The target is a polymer-forming cytoskeletal protein from Clostridia.

Target sequence: MEEPVQEEEDMFEHTQTEQMSEETAIITKSMVIKGDLNTEGSAEIIGTVEGNLDVKGKLVVTGIIKGNSKAEEIFADGAQIEGEVTSNGAVKVGKDTVIKGNVTASSAVLAGAVKGDIDVNGPVVVDSSAIIMGNIKSKFLQINNGAVIEGMCSQCYADVKPIDFFGEEKTASKSKK

Starting binder sequence: SNQEERRKYLRIMIRAVEDFLEFLEERFRRHQGSQSREENEDSEEFMASLRRILENLKRQLAQ

All structures and binding effects described here are predicted by computation, and none has been measured.

## Trial 1

Replacing binder arginine 6 to glutamine, phenylalanine 20 to threonine and phenylalanine 46 to tryptophan makes predicted affinity fall sharply. In the starting design, Phe20 in helix 1 rests against target Phe75, Lys92, Val93, Gly94 and Val109, and Phe46 in helix 2 covers target Gly94, Lys95 and Ala111. Arg6 only grazes target Phe140. The variant has no reliable pose, so the loss cannot be traced to one replacement.

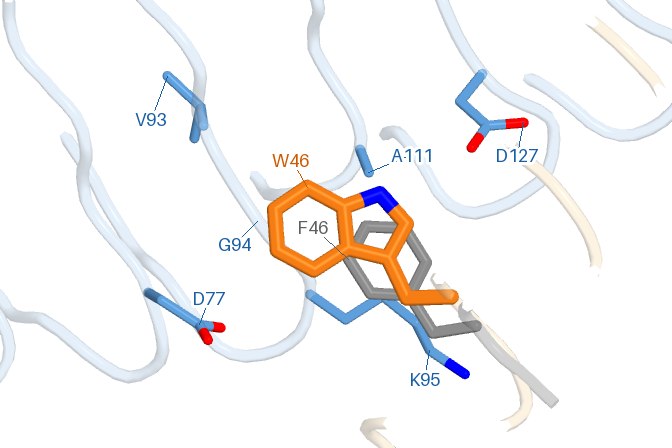
Phenylalanine 46 to tryptophan near target Gly94, Lys95 and Ala111, with the old side chain gray, the new one orange and target residues blue. Each close-up shows one of several predicted models, with close polar atoms joined by dashes; the description keeps to bonds found in a majority of the models.

## Trial 2

Consider tyrosine 9 to asparagine, alanine 16 to asparagine and aspartate 42 to serine, which together are predicted to help binding. Binder Asn9 keeps the tyrosine's contacts with target Pro123 and Phe140 but gives up Gly122 and Lys139. Where the alanine hardly reached the target, Asn16 lies against its Lys92 and hydrogen-bonds to its Ser107. Ser42 turns a marginal contact with target Lys95 into a hydrogen bond. The new bonds may explain the gain, although no replacement is isolated. All three enter the working design.

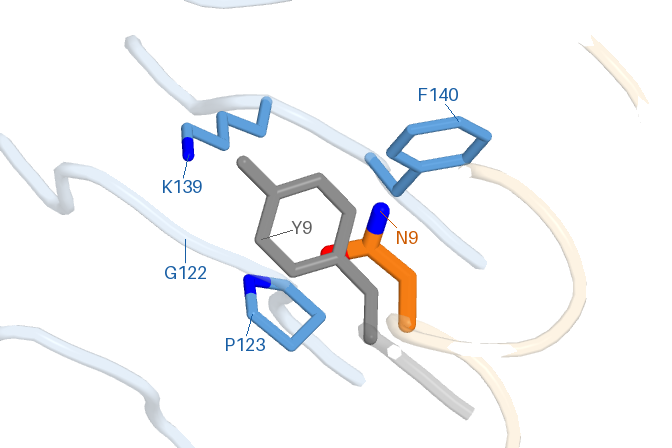
Tyrosine 9 to asparagine, with target Gly122, Pro123, Lys139 and Phe140.

## Trial 3

Were the binder to take on methionine 13 to phenylalanine, the predicted result would be a large loss of binding. Met13, in helix 1, packs against target Pro123 and Val125, whereas the variant cannot be placed with confidence. A rigid ring is probably too bulky for this spot.

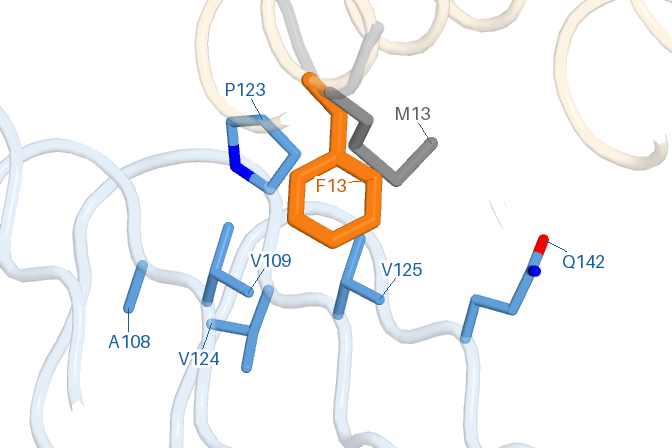
Methionine 13 to phenylalanine, laid onto the earlier design's pose, near target Pro123, Val124 and Val125.

## Trial 4

Computed affinity following glutamine 60 to aspartate decreases greatly relative to the working design. Gln60, near the end of helix 2, hydrogen-bonds to target Gln142, while Asp60 makes no lasting contact. The shorter, charged side chain probably cannot reach that partner.

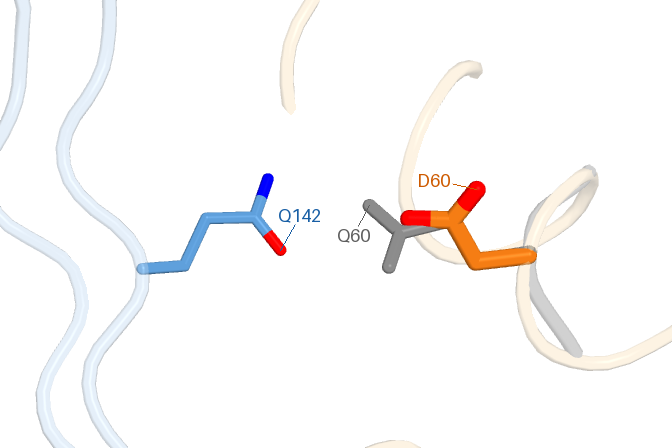
Glutamine 60 to aspartate, with target Gln142.

## Trial 5

Carrying phenylalanine 46 to isoleucine, the binder is severely impaired in predicted binding. Ile46 retains target Lys95 but loses Gly94 and Ala111, and a salt bridge gained between binder Glu5 and target Lys139 does not compensate. A flat ring can lie close over glycine and alanine, which a branched side chain appears unable to do here.

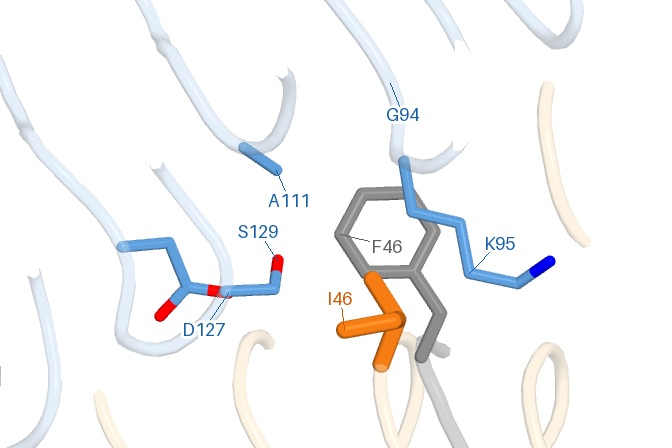
Phenylalanine 46 to isoleucine, with target Gly94, Lys95 and Ala111.

## Trial 6

With asparagine 16 to tyrosine, serine 49 to leucine and leucine 50 to glutamine, modelled binding comes out far weaker than for the working design. No dependable pose emerges. The replacements remove the side chains that hydrogen-bond to target Ser107 (Asn16) and Asp127 (Ser49), and make position 50, which skims target Val109 and Asp127, polar. Any of these could contribute.

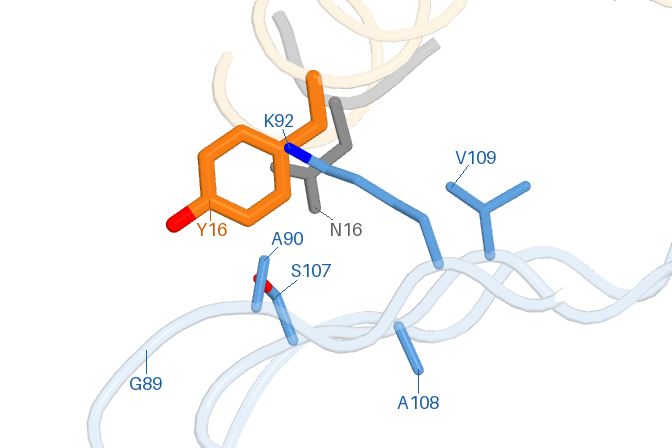
Asparagine 16 to tyrosine, laid onto the earlier design's pose, near target Lys92, Ser107 and Val109.

## Trial 7

The binder is modified by phenylalanine 46 to valine, and its predicted affinity falls steeply. Like isoleucine, valine keeps only target Lys95 of the ring's three partners. The hydrogen bond from binder Ser42 to that lysine also disappears. Hydrophobicity alone thus seems insufficient at position 46.

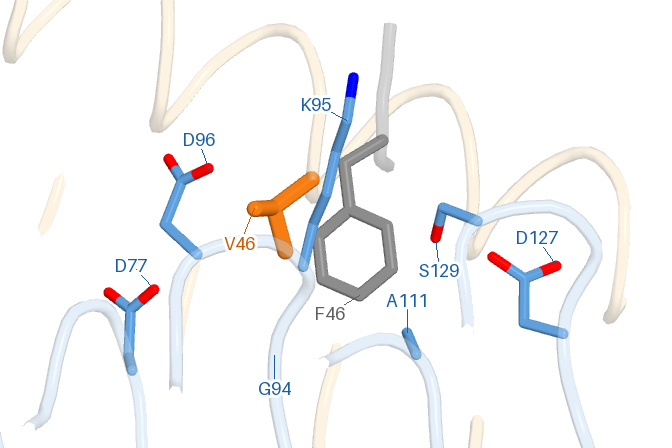
Phenylalanine 46 to valine, with target Gly94, Lys95 and Ala111.

## Trial 8

Next is isoleucine 53 to threonine, which is predicted to help binding. In the working design, Ile53 of helix 2 presses a nonpolar side chain against target Asp127 and Asn144. Threonine keeps the branched shape and hydrogen-bonds to both, so the gain plausibly comes from giving these polar groups a partner. Thr53 joins the working design.

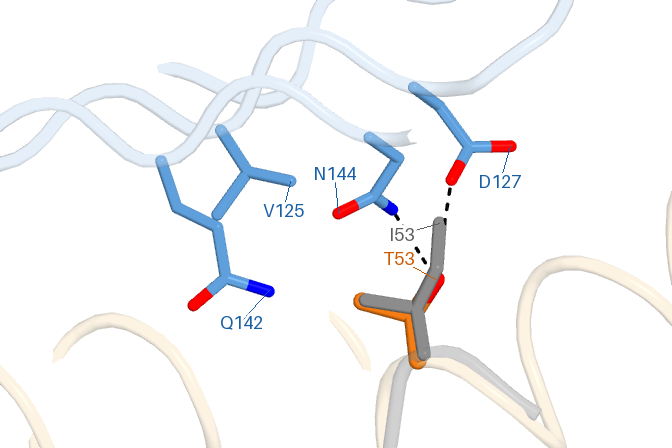
Isoleucine 53 to threonine, with target Asp127 and Asn144.

## Trial 9

Should the binder take on leucine 24 to aspartate, a loss of binding would be expected. Leu24, in helix 1, leans on target Asp77. Asp24 instead puts a negative charge beside that carboxylate, probably trading packing for repulsion.

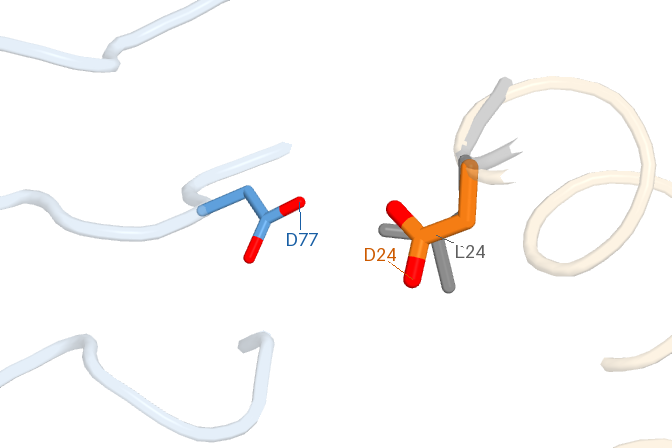
Leucine 24 to aspartate, with target Asp77.

## Trial 10

After asparagine 16 to serine, phenylalanine 23 to tyrosine and arginine 30 to histidine, predicted affinity decreases against the working design. Binder Ser16 still hydrogen-bonds to target Ser107 but no longer touches Lys92. Tyr23 preserves the phenylalanine's packing on target Val60, Phe75 and Asp77, and His30 loses the arginine's faint contact with target Glu44. These modest changes do not single out a cause.

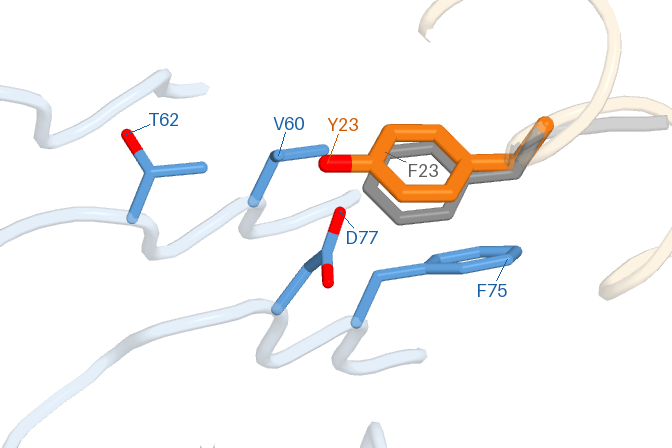
Phenylalanine 23 to tyrosine, with target Val60, Phe75 and Asp77.

## Trial 11

Bearing arginine 6 to histidine, phenylalanine 20 to valine and phenylalanine 23 to leucine, the binder is heavily impaired in computed binding. His6 settles against target Phe140, but Val20 keeps only target Lys92 of five partners, and Leu23 only target Phe75 of three. Binder Arg27 also leaves target Thr62. Shrinking two rings on the same helix face probably strips away much of the buried surface.

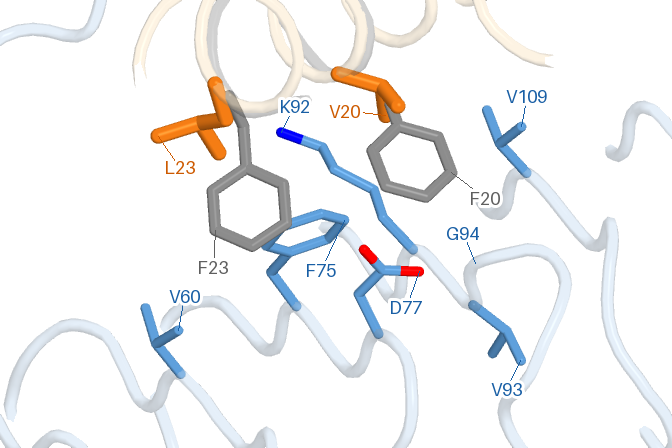
Phenylalanine 20 to valine and phenylalanine 23 to leucine, with target Val60, Phe75, Lys92 and Val109.

## Trial 12

With glutamate 5 to threonine, arginine 6 to methionine and phenylalanine 20 to leucine, predicted binding is weaker than for the working design. Thr5 gives up the salt bridge to target Lys139, along with a like-charge approach to Asp159. Met6 packs on target Phe140, while Leu20 holds only target Lys92 and Val109.

Elsewhere, binder Met13 gains target Gln142, and binder Asn16 and Val17 gain target Val109. However, the hydrogen bonds from binder Ser49 to target Asp127 and from binder Asn56 to target Gln142 are lost. The added packing apparently does not offset the combined losses.

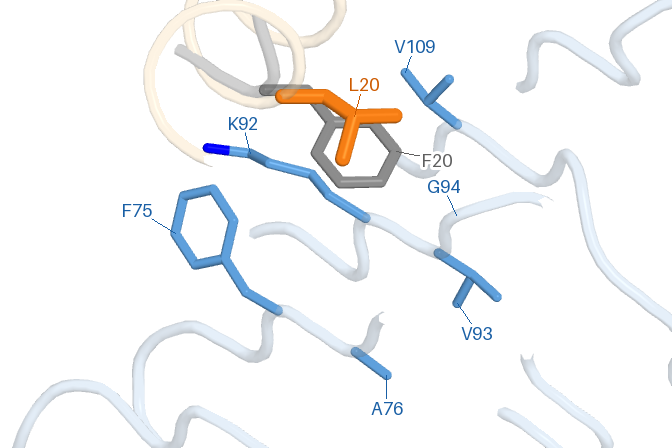
Phenylalanine 20 to leucine, with target Phe75, Lys92, Val93, Gly94 and Val109.

## Trial 13

Through aspartate 19 to glutamine, phenylalanine 23 to valine and leucine 50 to arginine, the binder's predicted affinity drops markedly. Binder Asp19 sits near the like-charged target Glu73 but forms a salt bridge with Lys92, and a neutral glutamine would remove both effects. The variant also lacks the ring at 23 and has a long, charged side chain at 50. Without a credible pose, their contributions remain unresolved.

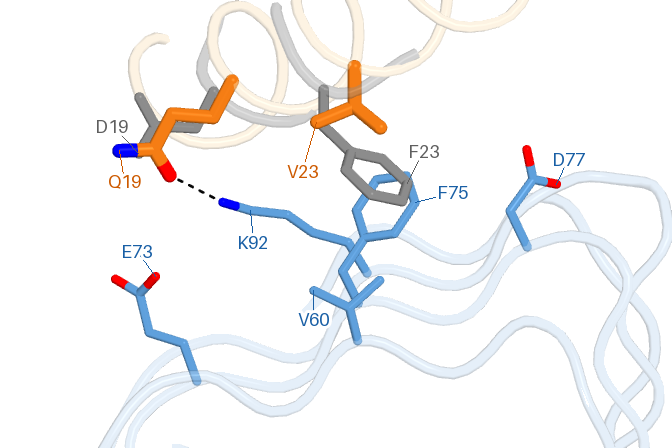
Phenylalanine 23 to valine and aspartate 19 to glutamine, with target Val60, Glu73, Phe75, Asp77 and Lys92.

## Trial 14

Take phenylalanine 46 to leucine, leucine 50 to asparagine and leucine 57 to methionine, which together are predicted to hurt binding greatly. The variant's placement is uncertain. Losing Phe46 could suffice, given the earlier single replacements. Leu50 and Leu57 hardly meet the target (Leu57 brushes its Gln142), but they may support the binder's own fold.

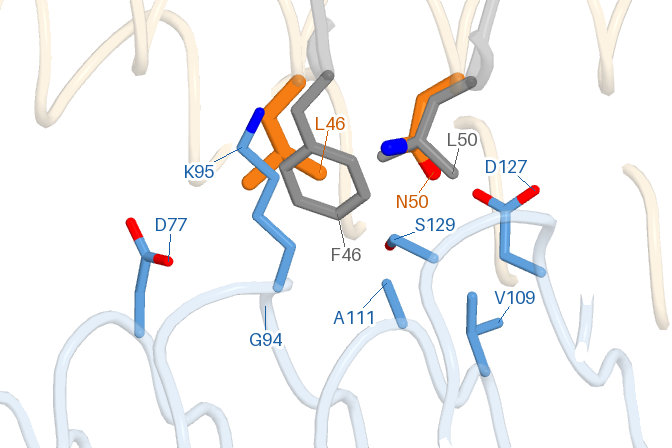
Phenylalanine 46 to leucine and leucine 50 to asparagine, with target Gly94, Lys95, Val109, Ala111 and Asp127.

## Trial 15

Were phenylalanine 20 to histidine introduced, the modelled result would be a loss of binding. His20 touches only target Lys92, abandoning Phe75, Val93, Gly94 and Val109, although binder Arg27 gains a salt bridge to target Glu44. This isolated replacement suggests that the site needs a large, nonpolar ring.

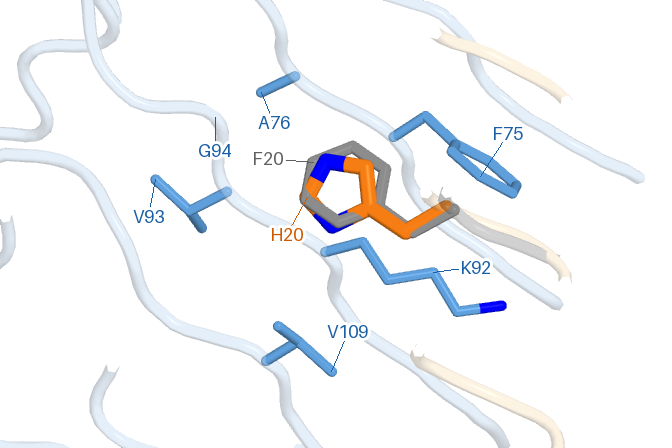
Phenylalanine 20 to histidine, with target Phe75, Lys92, Val93, Gly94 and Val109.

## Trial 16

Following glutamate 5 to arginine, phenylalanine 23 to valine and leucine 24 to methionine, predicted affinity is lower than for the working design. Arg5 lies against target Asp159, but the bridge to Lys139 is gone. Val23 retains target Phe75 and loses Val60 and Asp77, while Met24 adds Phe75 to the leucine's contact with Asp77. Binder Arg27 slips off target Thr62. Methionine may fill part of the vacated space, but the set as a whole falls short.

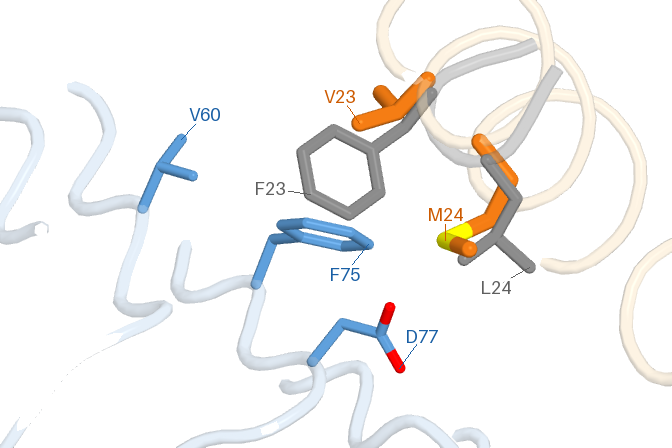
Phenylalanine 23 to valine and leucine 24 to methionine, with target Val60, Phe75 and Asp77.

## Trial 17

Carrying serine 49 to asparagine, the binder is essentially unchanged in predicted binding. Both side chains hydrogen-bond from helix 2 to target Asp127, suggesting that either small donor serves. The working design keeps Ser49.

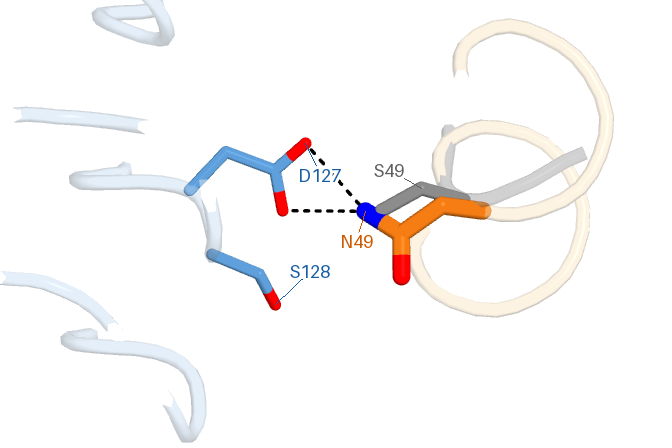
Serine 49 to asparagine, with target Asp127 and Ser128.

## Trial 18

With glutamate 5 to glycine, phenylalanine 20 to valine and serine 42 to glutamine, computed binding comes out much weaker than for the working design. Gly5 and Gln42 make no persistent contact, forfeiting the links to target Lys139 and Lys95, respectively. Val20 reaches only target Phe75 and Lys92. Binder Phe23 and Leu24 leave target Asp77, and binder Asp19 moves away from target Glu73, which suggests that helix 1 shifts.

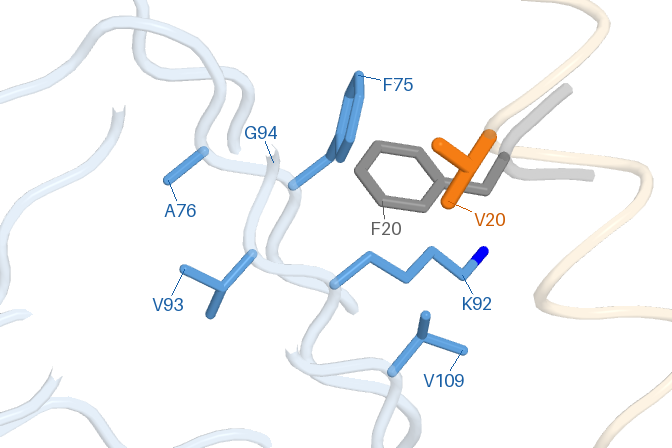
Phenylalanine 20 to valine, with target Phe75, Lys92, Val93, Gly94 and Val109.

## Trial 19

The binder is modified by methionine 13 to valine, and its predicted affinity holds about steady. Val13 packs against target Pro123 and Val125, as methionine does. Binder Glu5 gains contact with target Ala158 and hydrogen bonds to the backbone of Asp159 and Val160, with no net benefit. Position 13 appears to accept a smaller aliphatic side chain more readily than a ring. Met13 is retained.

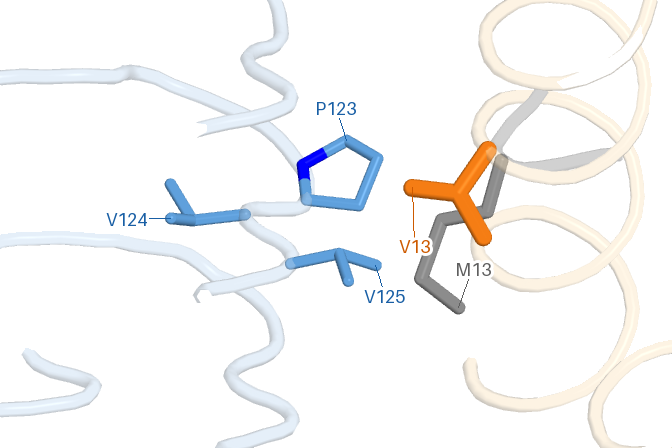
Methionine 13 to valine, with target Pro123, Val124 and Val125.

## Final design and target preferences

The best design is that of trial 8, combining tyrosine 9 to asparagine, alanine 16 to asparagine, aspartate 42 to serine and isoleucine 53 to threonine. It is predicted to bind far better than the starting design, and its interface is modelled with confidence.

Final binder sequence: SNQEERRKNLRIMIRNVEDFLEFLEERFRRHQGSQSREENESSEEFMASLRRTLENLKRQLAQ

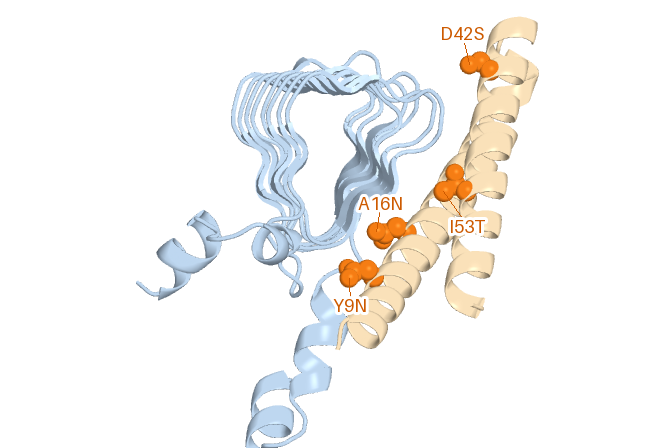
The final complex, with the target pale blue, the binder pale orange and side chains that differ from the start as orange spheres.

The predictions favor a nonpolar center built on binder Phe20, over target Phe75, Val93, Gly94 and Val109, and binder Phe46, over target Gly94, Lys95 and Ala111. Binder Phe23 extends it across target Val60 and Phe75, although this position was only changed alongside others. Position 13 suits methionine or valine against target Pro123 and Val125.

Around this center, the predictions favor neutral hydrogen-bonding side chains on the binder: threonine at 53 for target Asp127 and Asn144, serine or asparagine at 49 for Asp127, and glutamine at 60 for Gln142. Asn9, Asn16 and Ser42 are supported only as a group. The final model also holds salt bridges from binder Glu5, Asp19 and Arg27 to target Lys139, Lys92 and Asp77, respectively.

The predictions disfavor smaller or more polar side chains at 20, branched aliphatic ones at 46, a bulky ring at 13, and aspartate at 60 or at 24, where it faces the target's Asp77.